# Reshaping a nanobody against a bacterial cupin

The target is a bacterial cupin.

Target sequence: MAAIAALDAPPCTQHSSYPPVVAAQMGGRQKRALGEVSGLRNVGVNLTTLAPGARSALRHGHSQQDEFVYIVSGAPSLITNAGEQLLQQGMCVGFRAGDGDAHCLINRSQAVVTYLEVGDRSAGD

Starting nanobody, numbered sequentially along the chain: QVQLVESGGGSAQPGGSLRLSCAVSGSISRIYSAGWFRQAPGKQRELVARIMSVGGSTNYADSVKGRFTISRDNGWNTVYLQSNSLKPEDSAVYYCNVDLPSPNRITLYAYWGQGTQVTVSS

All structures and binding effects described here are computed, not measured.

## The binder's three CDR loops

Q: What does Met52Ser + Asp99Tyr + Leu108His + Tyr109Arg do to the starting nanobody?

A: It is predicted to weaken binding. Originally, Met52 in CDR2 rests against target Gly28 and Gln30. In CDR3, Asp99 and Leu108 meet target Val112, Leu108 also reaches target Thr49, and Tyr109 grazes Val112. The mutant has no reliable pose, so no single mutation can be blamed.

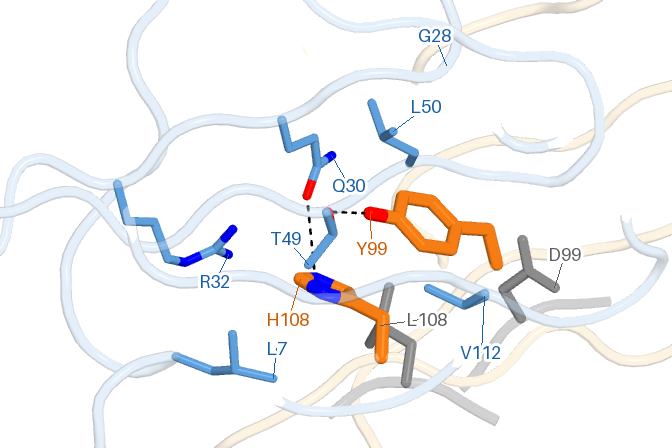
Leu108His and Asp99Tyr, with old side chains gray and new ones orange, near target Thr49 and Val112 in blue. These views use one predicted model apiece and draw its polar contacts as dashes; the discussion ignores those that don't recur across predictions.

Q: What about Tyr32Phe alone, in CDR1?

A: This is predicted to destabilize the complex severely. Tyr32 hydrogen-bonds to the backbone of target Leu7, and phenylalanine lacks its hydroxyl. No dependable pose remains, suggesting that the starting interface relies on that bond.

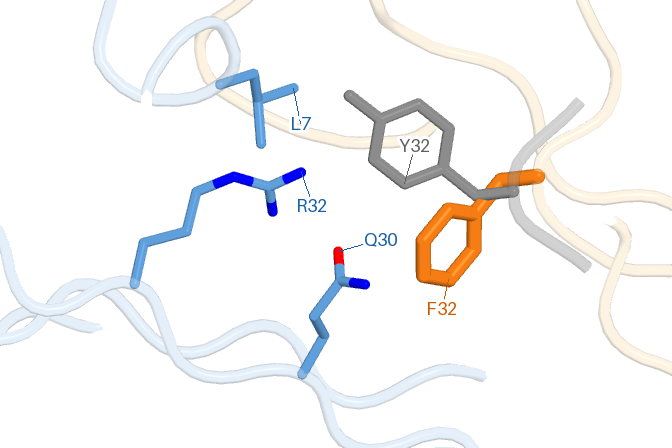
Tyr32Phe beside target Leu7, Gln30 and Arg32.

Q: How does Tyr32Phe + Met52Glu + Asp99Ile fare?

A: It is predicted to strengthen binding and becomes the running best. Phe32 only brushes target Gln30 and Arg32, but Glu52 hydrogen-bonds to the backbone of target Gly28. Ile99 covers target Ala51 as well as Val112, a nonpolar pair that plausibly suits it better than a charged aspartate.

Binder Leu47 and Arg50 also gain contacts with target Met26, while binder Thr107 loses hydrogen bonds to target Ser73 and Thr114. Together, the mutations at 52 and 99 appear to outweigh or remove the cost of Tyr32Phe.

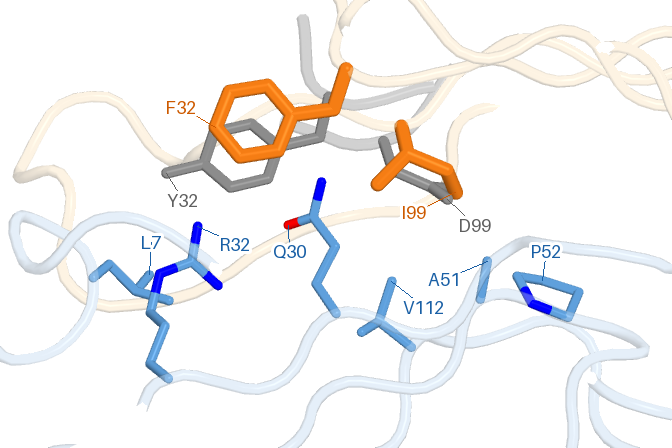
Asp99Ile and Tyr32Phe with target Gln30, Arg32, Ala51 and Val112.

Q: What happens with Asn59Trp in CDR2?

A: Binding is predicted to weaken. Asn59 lies against target Met26, whereas tryptophan contacts target Gly27 and hydrogen-bonds to the backbone of target Ala24. The new contacts may not repay the cost of fitting a bulky ring beside this loop.

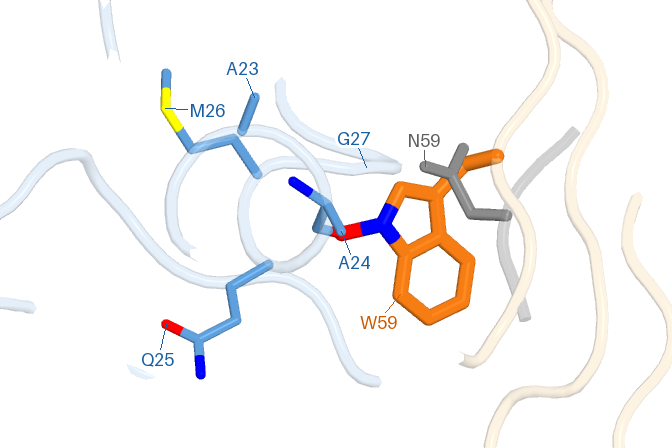
Asn59Trp beside target Ala24, Met26 and Gly27.

Q: And Glu52Val + Leu108Ile?

A: The pair is predicted to destabilize the complex. Valine cannot make glutamate's hydrogen bond to target Gly28, and binder Leu47 and Arg50 let go of target Met26, although binder Arg105 gains a bond to the backbone of target Leu7. Ile108 keeps leucine's contacts with target Leu7, Thr49 and Val112, making position 52 the likelier, though unproven, cause.

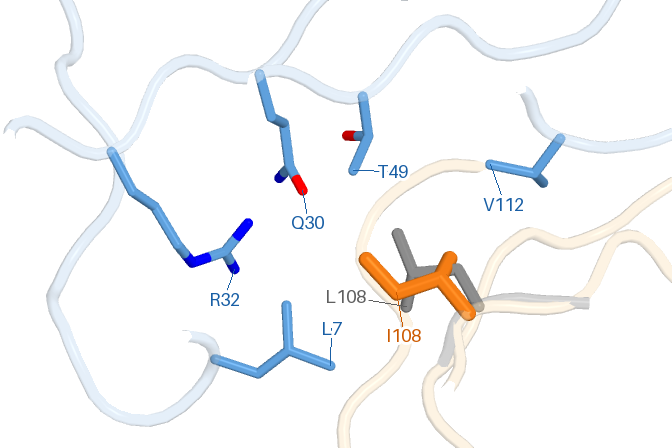
Leu108Ile among target Leu7, Thr49 and Val112.

Q: What does Ile99Val + Leu100Gly do in CDR3?

A: It is predicted to stabilize the complex, and both mutations carry forward. Val99 still covers target Ala51 and Val112, and position 100 has no lasting target contact before or after. Binder Arg105 even loses its salt bridge to target Asp8. The contacts do not explain the gain, though glycine might let the loop settle differently.

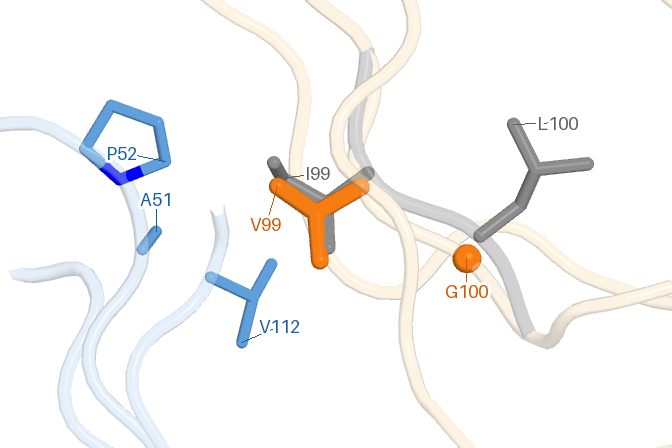
Ile99Val and Leu100Gly near target Ala51, Pro52 and Val112.

## Around the target's Met26 loop

Q: Where does Arg50Ser + Asn59Gln + Tyr109Trp lead?

A: Binding is predicted to weaken sharply. In the running best, Arg50 in CDR2 hydrogen-bonds to the backbones of target Met26 and Pro52 and lies along target Gly27 and Gly28. Asn59 meets target Met26, and Tyr109 skims target Val112. The mutant cannot be placed reliably, perhaps because serine is too short to bridge the two target loops.

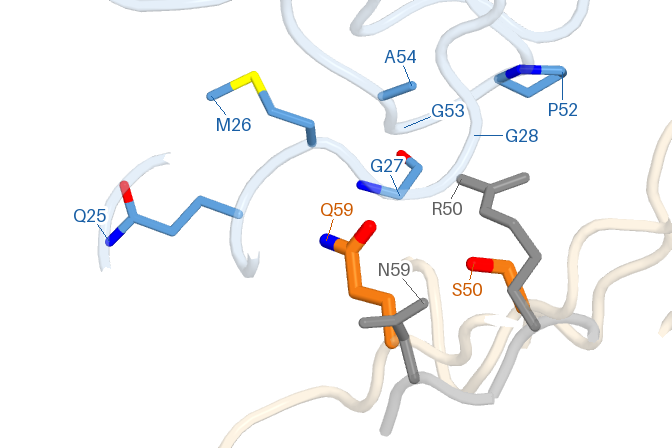
Arg50Ser and Asn59Gln with target Met26, Gly27, Gly28 and Pro52.

Q: What is the effect of Phe32Gly + Glu52Tyr?

A: It is predicted to destabilize the complex greatly. Glycine removes the ring now resting on target Gln30, and tyrosine puts a bulky group where Glu52 bonds to the backbone of target Gly28. Either could explain why no convincing pose emerges.

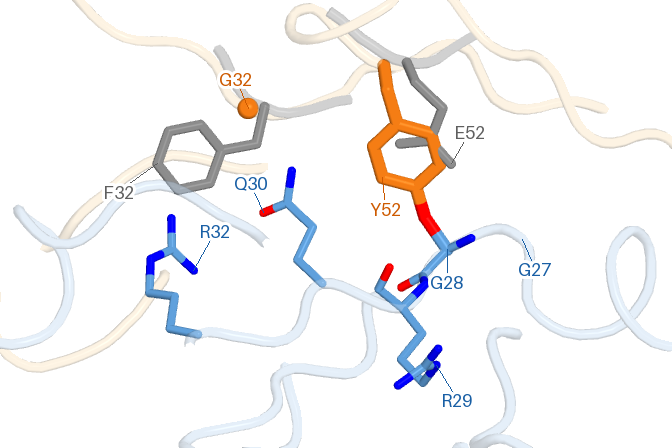
Glu52Tyr and Phe32Gly near target Gly28, Gln30 and Arg32.

## CDR3 and the patch around target Val112

Q: How does Tyr109Pro compare?

A: This design is predicted to strengthen binding and takes over as the running best. Proline, like tyrosine, only grazes target Val112, but binder Arg105 regains its salt bridge with target Asp8. Proline restricts the backbone, so it may help by shaping CDR3.

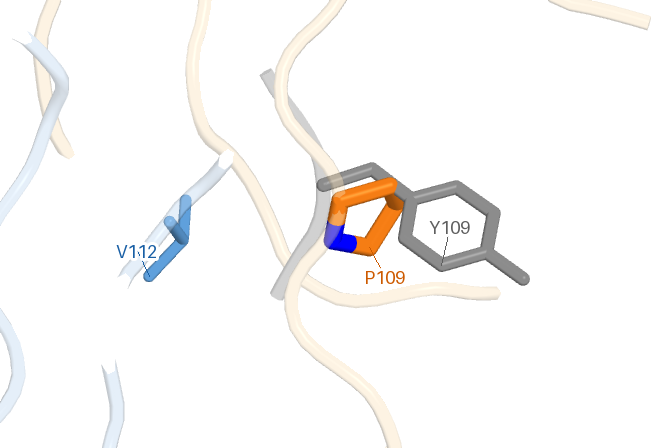
Tyr109Pro beside target Val112.

Q: What comes of Val99Tyr + Arg105Lys + Leu108Val + Ala110Ile?

A: The set is predicted to stabilize the complex, and all four mutations are kept. Ala110 touched only target Pro52, while Ile110 also reaches target Ala111 and Val112. Tyr99 stays on target Ala51 and Val112. Lys105 preserves the salt bridge and adds target Ala5, and Val108 gives up target Thr49 but holds Leu7 and Val112.

In CDR1, Arg30 gains a salt bridge to target Asp8, while Phe32 settles against target Arg32 and bonds through its backbone to target Gln30. Binder Glu52 loses its bond to target Gly28. Broader nonpolar coverage and added charge pairing may explain the gain, but no mutation is tested alone.

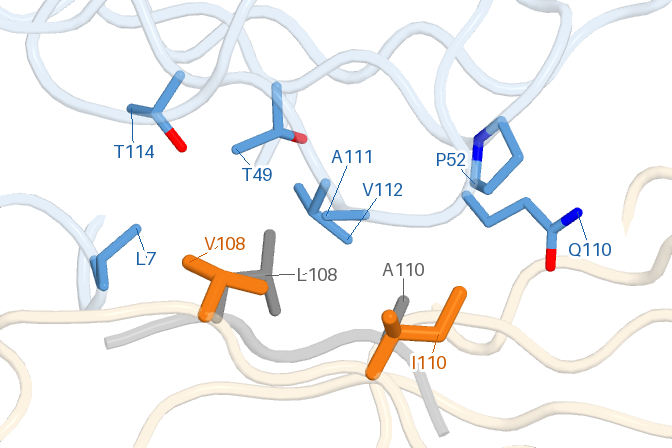
Ala110Ile and Leu108Val with target Leu7, Pro52, Ala111 and Val112.

## The target's Pro52 loop and Gln30 strand

Q: What does Arg50Leu do by itself?

A: It is predicted to weaken binding drastically. Leucine makes no stable target contact, so the hydrogen bonds to target Met26 and Pro52 disappear. Binder Leu47 also loses target Met26, and binder Trp112 no longer lies against target Gln110. This site seems to need arginine's reach and hydrogen-bond donors, which suit exposed backbone carbonyls.

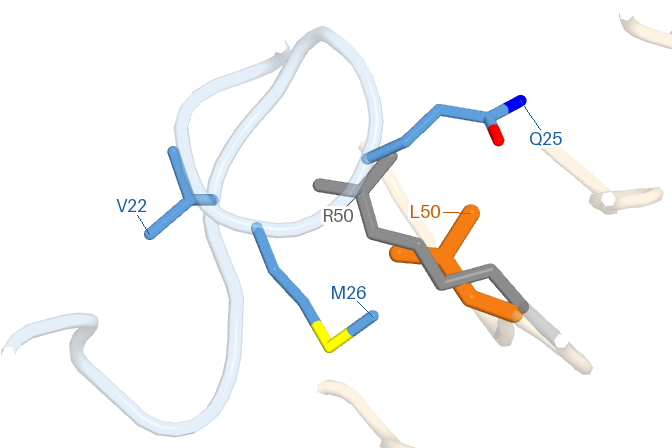
Arg50Leu near target Val22, Gln25 and Met26, with the old binder laid onto the new pose.

Q: How about Arg30Val + Phe32Tyr + Tyr99His + Ile106Leu?

A: This combination is predicted to destabilize the complex strongly. Valine cannot reproduce Arg30's salt bridge to target Asp8 or its bond to the backbone of target Leu7. Tyr32 adds a hydroxyl near target Leu7 and Arg32, and His99 brings a smaller, polar ring to target Ala51 and Val112. Ile106 had only skimmed target Leu7. With no trustworthy pose, the cause stays open.

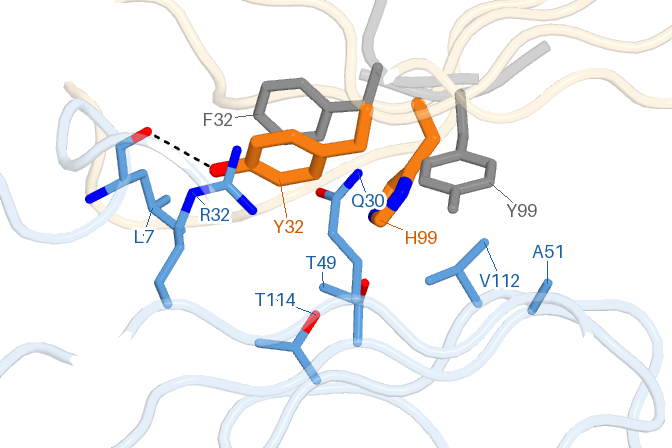
Phe32Tyr and Tyr99His among target Leu7, Arg32, Ala51 and Val112.

Q: What follows from Phe32Asp + Glu52Met + Lys105Arg + Ile110Ala?

A: Binding is predicted to weaken greatly, although three mutations restore starting residues. Aspartate replaces the ring against target Leu7 and Arg32, methionine forgoes Glu52's current hydrogen bond to target Gln30, and alanine shortens the reach toward target Ala111 and Val112. Arg105 keeps the charge facing target Asp8. Lost packing is a plausible cause, but the pose is unresolved.

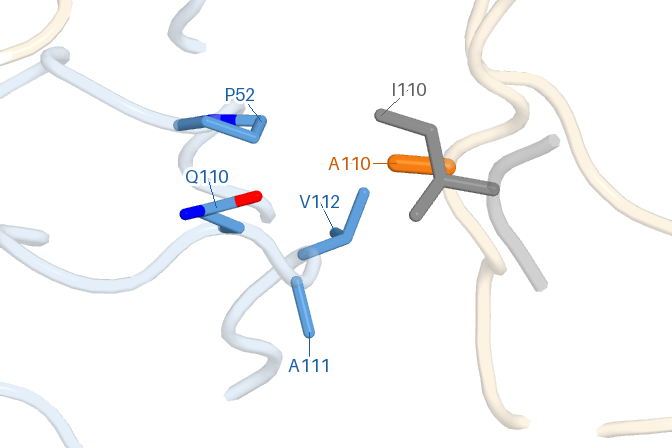
Ile110Ala beside target Pro52, Ala111 and Val112.

## The target's Leu7 helix and the surrounding loops

Q: What does Pro101Asn + Ile110Pro change?

A: It is predicted to destabilize the complex severely. Pro101 sits on target Leu7, and Ile110 spans target Pro52, Ala111 and Val112. Removing one proline and adding another may distort CDR3 at both contacts, and no clear pose is found.

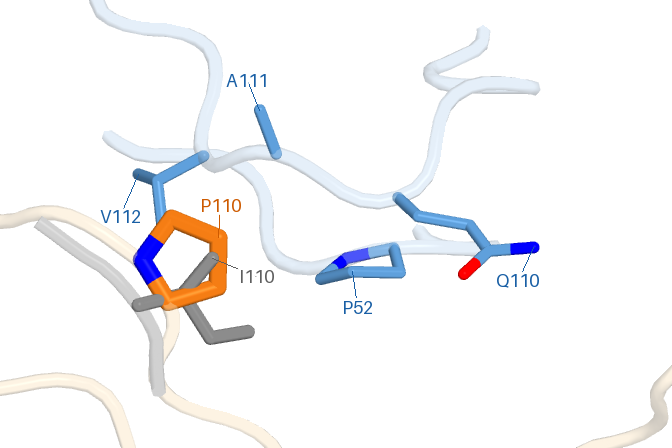
Ile110Pro, laid onto the earlier design's pose, near target Pro52, Ala111 and Val112.

Q: How does Arg50Lys + Val54Leu + Pro101Ala + Ile110Leu turn out?

A: These mutations are predicted to weaken binding sharply. Lysine keeps the charge but lacks the branched tip with which arginine can bridge target Met26 and Pro52. The others reshape side chains that meet target Pro11, Leu7 and the Val112 patch, respectively. No reliable pose results, so similar chemistry appears insufficient at one or more of these sites.

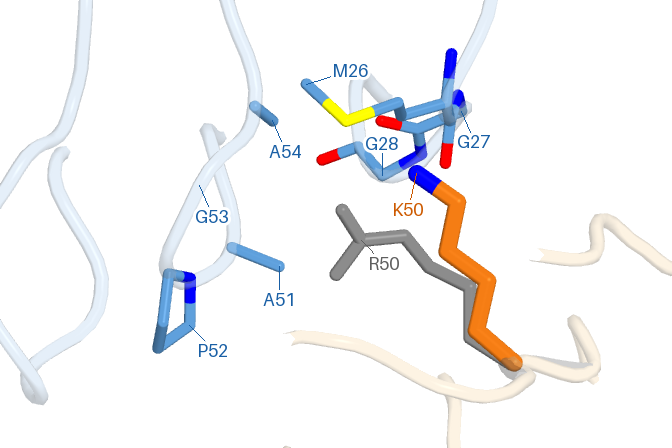
Arg50Lys, laid onto the earlier design's pose, with target Met26, Gly27, Gly28 and Pro52.

Q: What about Asn59Ala + Thr107Ser?

A: Predicted binding is essentially unchanged, and the running best stays. Ala59 only brushes target Met26 and Gly27, where asparagine rested on Met26. Ser107 grazes target Leu7 just as threonine did. Both positions seem to tolerate a smaller residue.

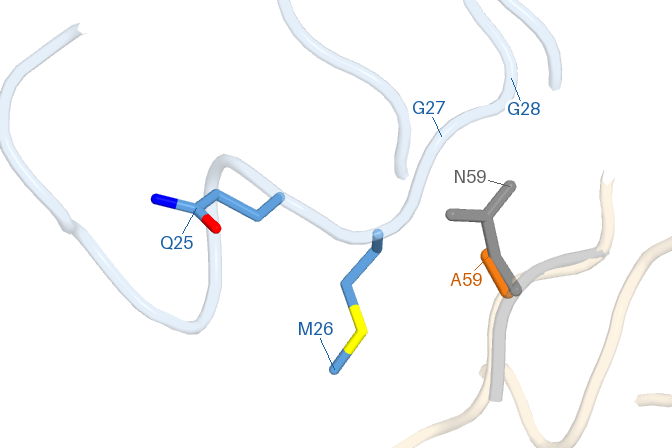
Asn59Ala beside target Met26 and Gly27.

Q: What results from Arg30Gln + Tyr99Glu + Ile106Thr + Thr107Ser?

A: The design is predicted to destabilize the complex greatly. Glutamine removes a positive charge paired with target Asp8, and glutamate brings a negative one to the target's nonpolar Ala51 and Val112. Binder Ile106 and Thr107 hardly touched target Leu7, so the charge changes are likelier causes, though there is no dependable pose to check.

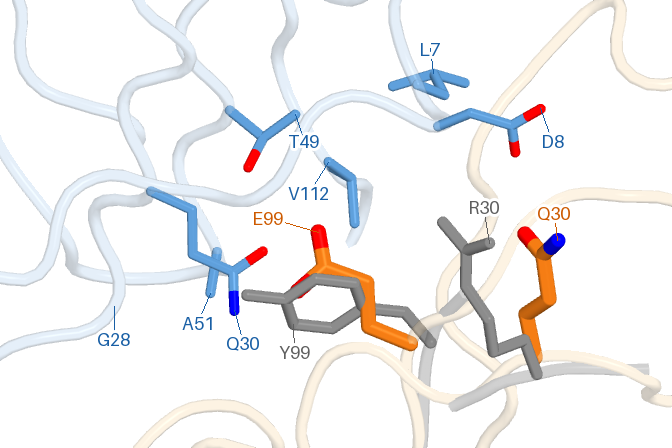
Tyr99Glu and Arg30Gln, laid onto the earlier design's pose, near target Asp8, Ala51 and Val112.

Q: How does Pro101Arg + Ile106Phe + Thr107Asp + Val108Ala fare?

A: It is predicted to weaken binding by a wide margin. All four original residues touch target Leu7, Ile106 and Thr107 only lightly, and Val108 also meets target Val112. The mutant has no settled pose, possibly because it adds charges around a hydrophobic leucine while trimming its cover.

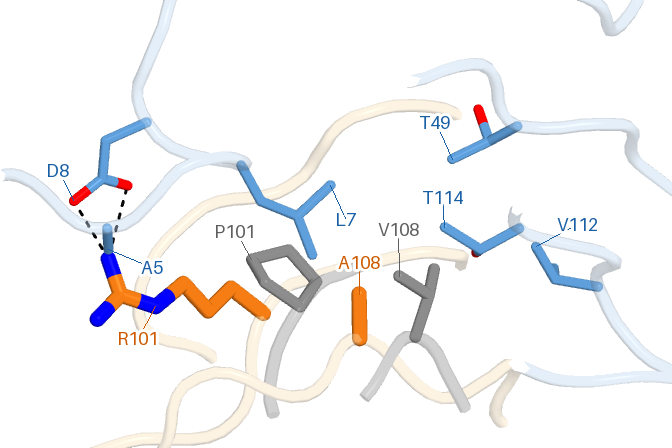
Val108Ala and Pro101Arg with target Leu7, Asp8 and Val112.

## The whole interface

The best design overall is Tyr32Phe + Met52Glu + Asp99Tyr + Leu100Gly + Arg105Lys + Leu108Val + Tyr109Pro + Ala110Ile, predicted to strengthen binding greatly over the start.

Final sequence: QVQLVESGGGSAQPGGSLRLSCAVSGSISRIFSAGWFRQAPGKQRELVARIESVGGSTNYADSVKGRFTISRDNGWNTVYLQSNSLKPEDSAVYYCNVYGPSPNKITVPIYWGQGTQVTVSS

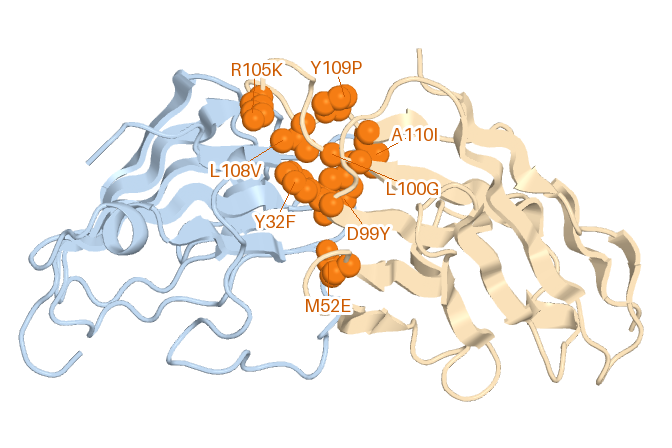
The final complex, with the target pale blue, the binder pale orange and side chains that differ from the start as orange spheres.

The predictions favor arginine at binder position 50, bridging the backbones of target Met26 and Pro52. They favor uncharged packing residues over target Ala51, Pro52 and Val112: isoleucine, valine or tyrosine at 99, alongside Val108 and Ile110. Framework residues Phe37, Arg45 and Trp112, never varied here, add contacts at target Pro52 and Gln110.

At the target's helix, the favored arrangement pairs positive binder Arg30 and Lys105 with target Asp8, and surrounds target Leu7 with nonpolar binder Phe32, Pro101 and Val108. It also includes a hydrogen-bonding glutamate at binder position 52, plus Gly100 and Pro109, which may act through loop shape.

The predictions argue against replacing binder Arg50 or putting tryptophan at 59. More tentatively, since these mutations come in groups, they disfavor stripping the ring from 32, removing the charge at 30, or placing charges against target Leu7 and Val112. Each preference may depend on its neighbors, as Tyr32Phe shows.